# Mutating a minibinder against a DUF1320 domain-containing protein

Target, a DUF1320 domain-containing protein from Spirochaetota: MYCQINDLFNQMDSESLKRYAGEAEDTGDEYIGRVESAISKASAEIDGYLLVKYAVPLSVSEKIYPMVVKIAVDFALFNVVSRRGFGKEANEQIIFERYKNGIEYLKKISGFSEQGKNSASSGGLPLIKSPEKMFNDWRGF

Starting binder, 77 residues: SLSEDELVDLFYEAAEAAGESEEAFAEFEEVAARALERVGSSDPRFRRILAELIFAYARRGDQEKIEELYALLRASQ

The site centered on a helical stretch of the target bearing A44, E45, D47, G48, Y49, L51 and V52, with V56 and F112 nearby. The binder met it with R47, R48, A51, I54 and F55 from helix 3, and I66 and Y70 from helix 4.

All structures and outcomes here were computed, and none was measured. Each design was made from, and compared with, the reference: the best binder up to that point.

## 1. Y70N

Y70N made predicted binding far weaker. In binder helix 4, Y70 had hydrogen-bonded to target D47 and packed against D47 and V56. With asparagine, no reliable pose emerged, perhaps because this short side chain offers neither tyrosine's reach nor its packing surface.

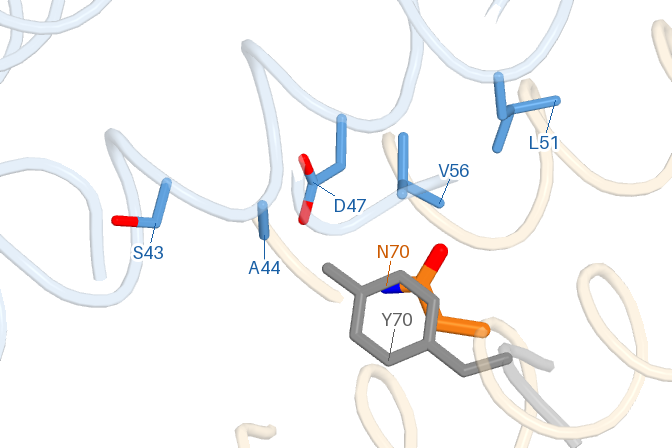
Y70N laid onto the earlier pose near target D47, L51 and V56, with the old side chain gray, the new one orange and target residues blue. Dashes in these pictures mark polar contacts in a single prediction; a bond that most other predictions lack is treated as absent in the text.

## 2. E13M

With E13M, predicted binding was essentially unchanged. The pose moved, but neither glutamate nor methionine at this helix 1 position kept a steady hold on the target. The mutation was not kept.

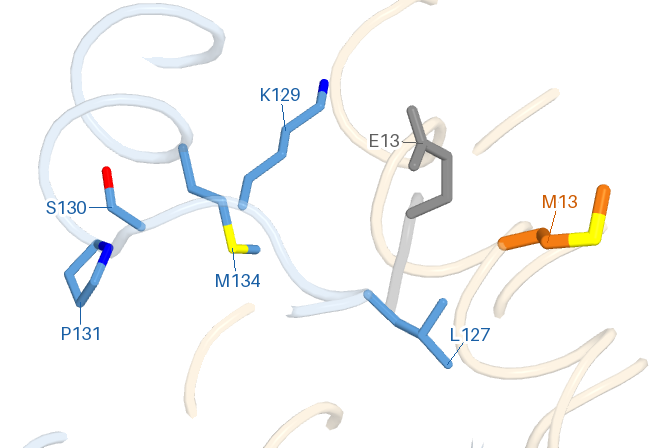
E13M near target L127, K129 and M134.

## 3. A15K

The A15K design was predicted to bind more tightly and became the reference. Its pose shifted, yet neither side chain at this helix 1 position made a lasting target contact, so the contacts leave the gain unexplained.

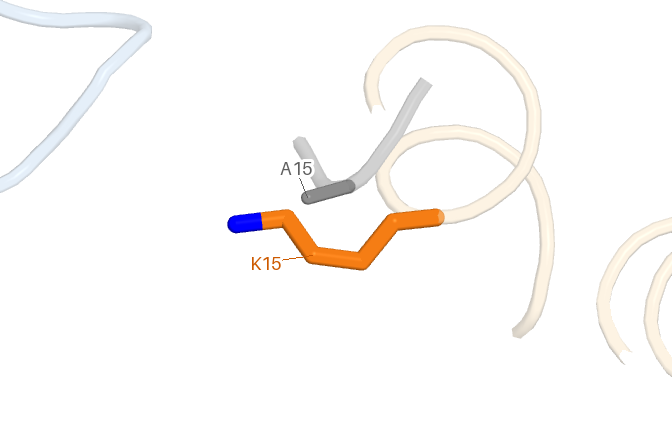
A15K, with no target residue close enough to draw.

## 4. F55H+Y70H

Predicted binding was much weaker for F55H+Y70H, which could not be placed with confidence. Binder F55 had covered target E45, G48, Y49 and F112, while Y70 had bonded to target D47. Smaller, more polar histidine may suit these packing roles poorly, though either mutation could have been responsible.

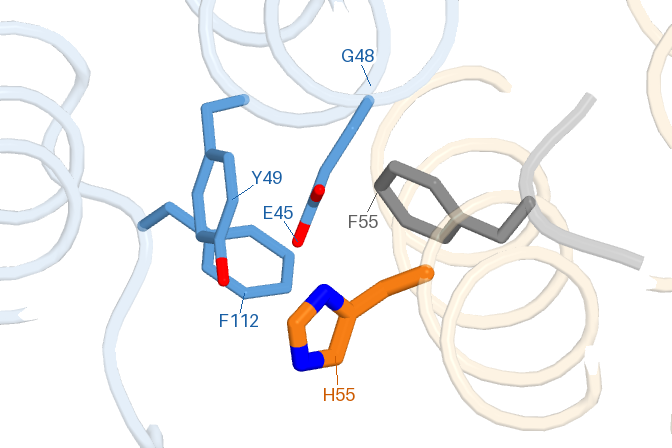
F55H beside target E45, G48, Y49 and F112.

## 5. R59P

R59P was predicted to bind far more weakly. Binder R59 had only grazed target K41; the proline packed against target W138 in an altered pose. Lacking a backbone amide hydrogen, proline may have distorted helix 3, which carried much of the interface.

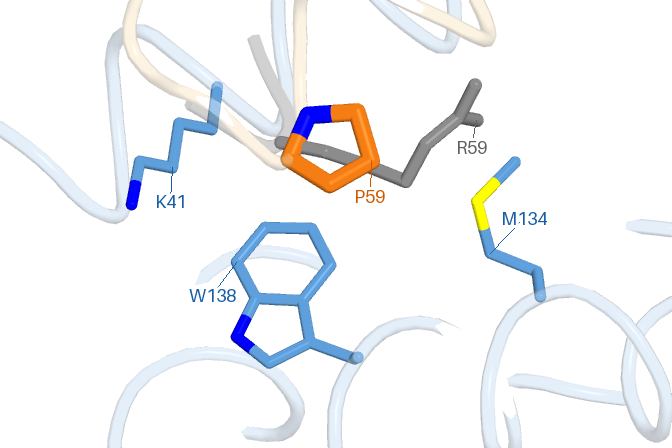
R59P with target K41, M134 and W138.

## 6. Y12E+R47I

Y12E+R47I led to much weaker predicted binding. Binder Y12, in helix 1, had rested against target Q115. Binder R47 had packed against target L51 and V52 and hydrogen-bonded to the L51 backbone, which an isoleucine side chain cannot do. No dependable pose remained, and the two effects could not be separated.

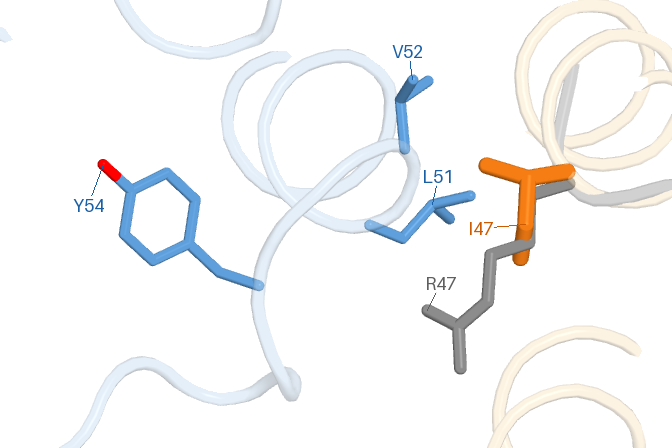
R47I laid onto the earlier pose near target L51, V52 and Y54.

## 7. A51G+R59D

Predicted binding was stronger with A51G+R59D, making it the new reference. Binder A51 had packed against target G48, whereas glycine just brushed G48 and L51, possibly letting the helices settle differently. Binder D59 turned a glancing contact with target K41 into a salt bridge, albeit near the like-charged target E45.

As the pose shifted, binder D5 and V8 reached target N118, and binder R48 lost a hydrogen bond to the target S113 backbone. Neither mutation could be credited alone.

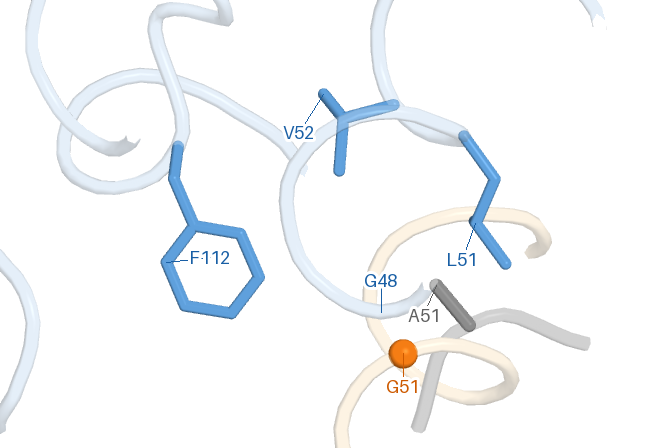
A51G facing target G48, L51, V52 and F112.

## 8. I54F+F55I+L73R

I54F+F55I+L73R was predicted to bind more tightly and replaced the reference. Binder position 54 went from packing against target A44 and G48 to covering D47, G48 and L51; a flat ring plausibly fits the space a target glycine leaves open. Binder I55 retained all of F55's partners. In helix 4, R73 kept leucine's contact with target L51 and added hydrogen bonds to the backbone of target L51 and Y54.

Binder A58 also came against target A44 and E45. Meanwhile, binder R47 lost its backbone bond, and D59 lost both its salt bridge and its closeness to target E45. The gain belonged to the combination.

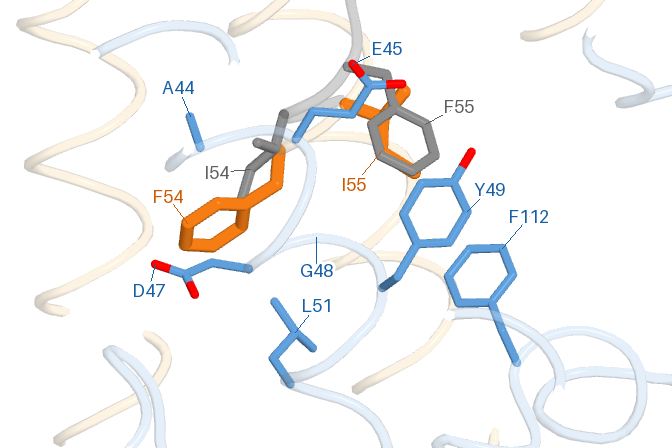
F55I and I54F over target E45, D47, G48, L51 and F112.

## 9. P44S+R48M+F54Y

For P44S+R48M+F54Y, predicted binding was far weaker. Binder R48 had hydrogen-bonded to the backbone of target F112 and Q115; methionine could only pack, against V52, F112 and S113. Serine lost P44's light touch on target Q115 and G116, while the binder's new Y54 kept phenylalanine's partners. The pose moved, pulling binder D5 and V8 off target N118. Losing arginine's bonds is a plausible cause, but was not tested alone.

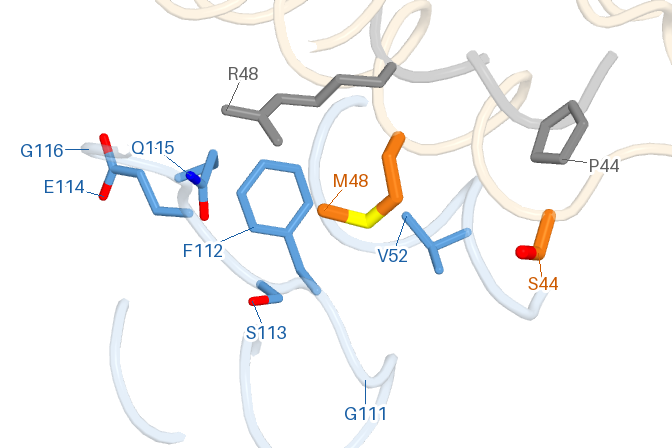
R48M and P44S near target V52, F112, Q115 and G116.

## 10. I66L

I66L left predicted binding about the same and was not retained. Both of these similarly sized hydrophobic side chains packed from helix 4 against target A44, suggesting that the branching pattern mattered little.

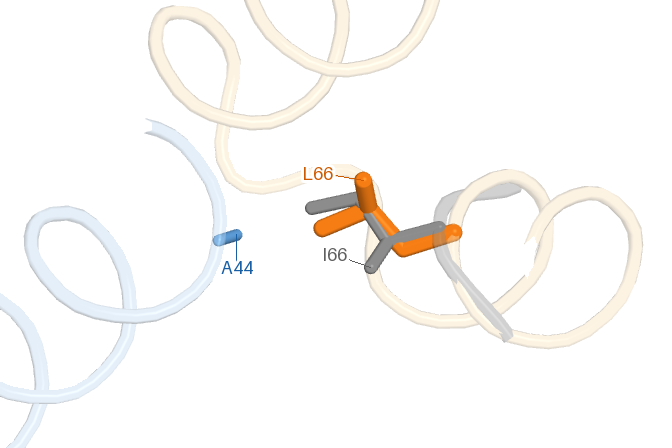
I66L beside target A44, with the old binder laid onto the new pose.

## 11. G51W

Predicted binding became far weaker with G51W. Binder G51 had lain in light contact with target G48, L51 and F112, and tryptophan yielded no credible pose. A spot that accepted alanine and glycine probably had no room for a double ring.

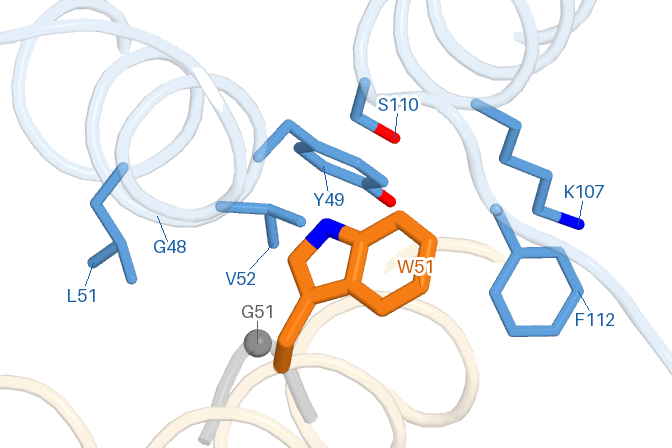
G51W among target G48, L51, V52 and F112.

## 12. K15R+I66R

The K15R+I66R design was predicted to bind much more weakly. Binder position 15 still had no steady partner, and R66 packed against target A44 as isoleucine had. The contacts offer no explanation. A charge may be unwelcome at position 66, but position 15 had mattered before without any steady contact.

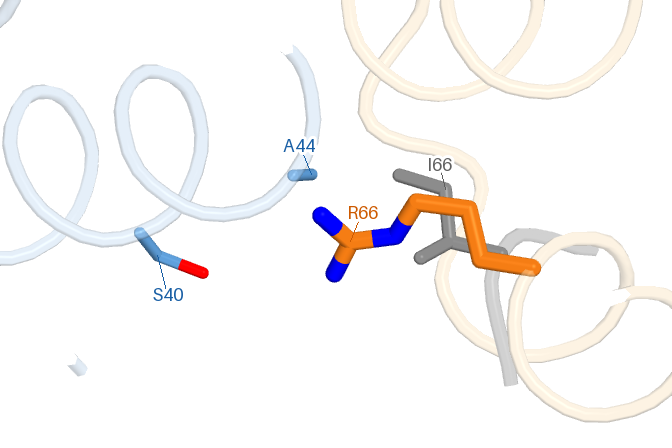
I66R near target S40 and A44.

## 13. R73Q

R73Q made little difference to predicted binding, so the reference stood. Glutamine packed against target V56, giving up arginine's hydrogen bonds to the backbone of target L51 and Y54. Binder R47 regained its bond to the L51 backbone, which may have compensated.

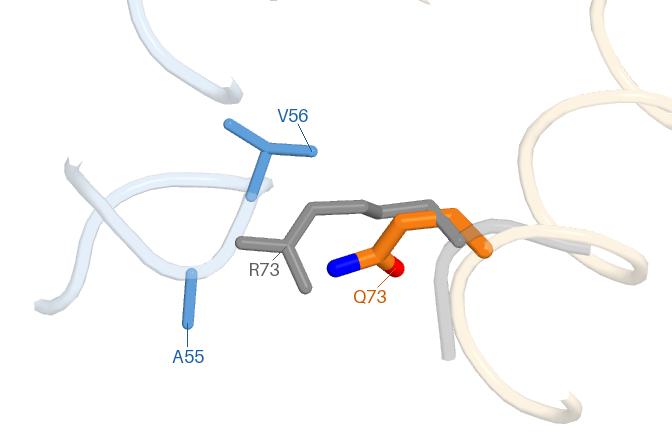
R73Q near target A55 and V56, with the old binder laid onto the new pose.

## 14. E4D

Predicted binding held roughly steady with E4D, which was not carried forward. The pose shifted, but this shortening of an acidic side chain in helix 1 neither made nor broke a steady target contact there.

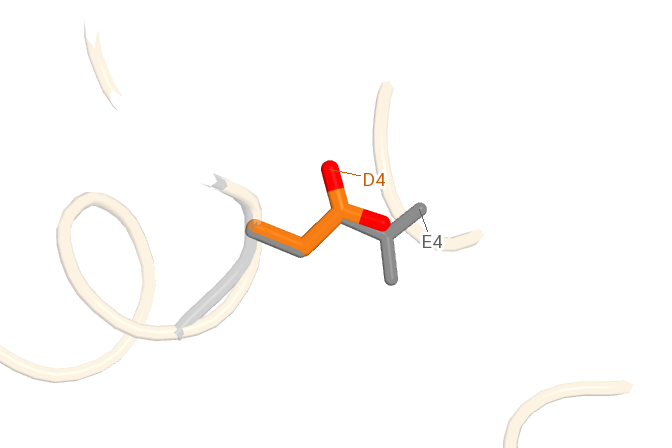
E4D, with the old binder laid onto the new pose and no target residue close enough to draw.

## 15. L50M+E52S+R73K

L50M+E52S+R73K gave weaker predicted binding. Binder M50 preserved leucine's contact with target L51, but the short S52 lost glutamate's packing against target F112. K73 merely skimmed target L51 and V56, without arginine's hydrogen bonds.

Binder R47 again bonded to the target L51 backbone. In the shifted pose, however, binder R48 lost its bond to target Q115 and its packing against G116, and binder Y70 left target V56. These scattered losses may have added up.

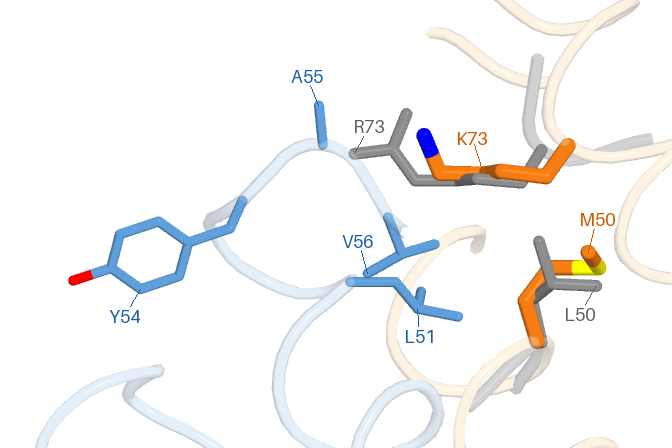
R73K and L50M near target L51, Y54 and V56.

## 16. E16P+D59W+Y70F

With E16P+D59W+Y70F, the binder was predicted to bind far more weakly. The pose changed, and binder position 16, previously without a steady partner, grazed target I128. W59 traded a faint contact with target K41 for a hydrogen bond to E45 and packing against E45 and F78. Binder F70 still lay against target D47 and V56, but lost P57 and the hydrogen bond to D47. The missing hydroxyl, a proline in helix 1 or tryptophan's bulk could each have contributed.

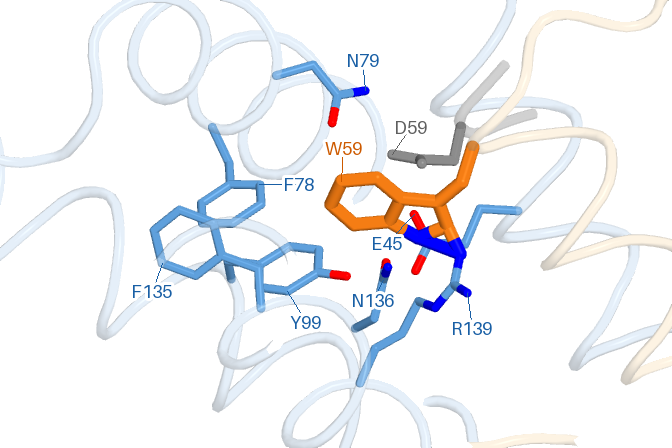
D59W near target E45, F78 and F135.

## What this target wants from a binder

The best binder overall was design 8, carrying A15K+A51G+I54F+F55I+R59D+L73R. It had a confidently modelled interface and was predicted to bind far more tightly than the start.

Final sequence: SLSEDELVDLFYEAKEAAGESEEAFAEFEEVAARALERVGSSDPRFRRILGELFIAYADRGDQEKIEELYALRRASQ

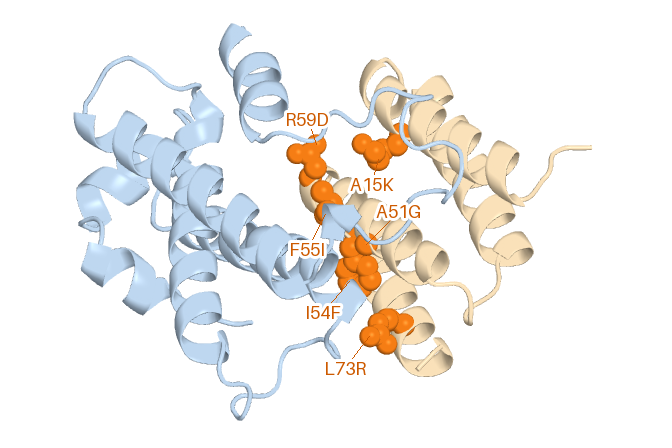
The final complex, with the target pale blue, the binder pale orange and side chains that differ from the start as orange spheres.

The predictions favor close packing around target G48: a tiny residue at binder position 51, flanked by hydrophobic side chains such as F54 and I55. Isoleucine or leucine at binder position 66 suits target A44. They also favor binder Y70, which both packs against and hydrogen-bonds to target D47; every design that replaced it fared far worse, though only Y70N did so alone.

Around this core, the favored binder has R47 and L50 against target L51, E52 against target F112, and R48 bonding to the backbone of target F112 and Q115. Binder position 73 accepts arginine or glutamine. Binder D5, V8, D9 and R45 gather around target N118, though none was mutated to test its importance, and K15 is favored for reasons the contacts do not reveal.

The predictions argue against great bulk at binder position 51, proline at 59 and loss of the tyrosine at 70. More tentatively, since these came with other mutations, they discourage histidine at 55, arginine at 66 and removing the arginines at 47 and 48.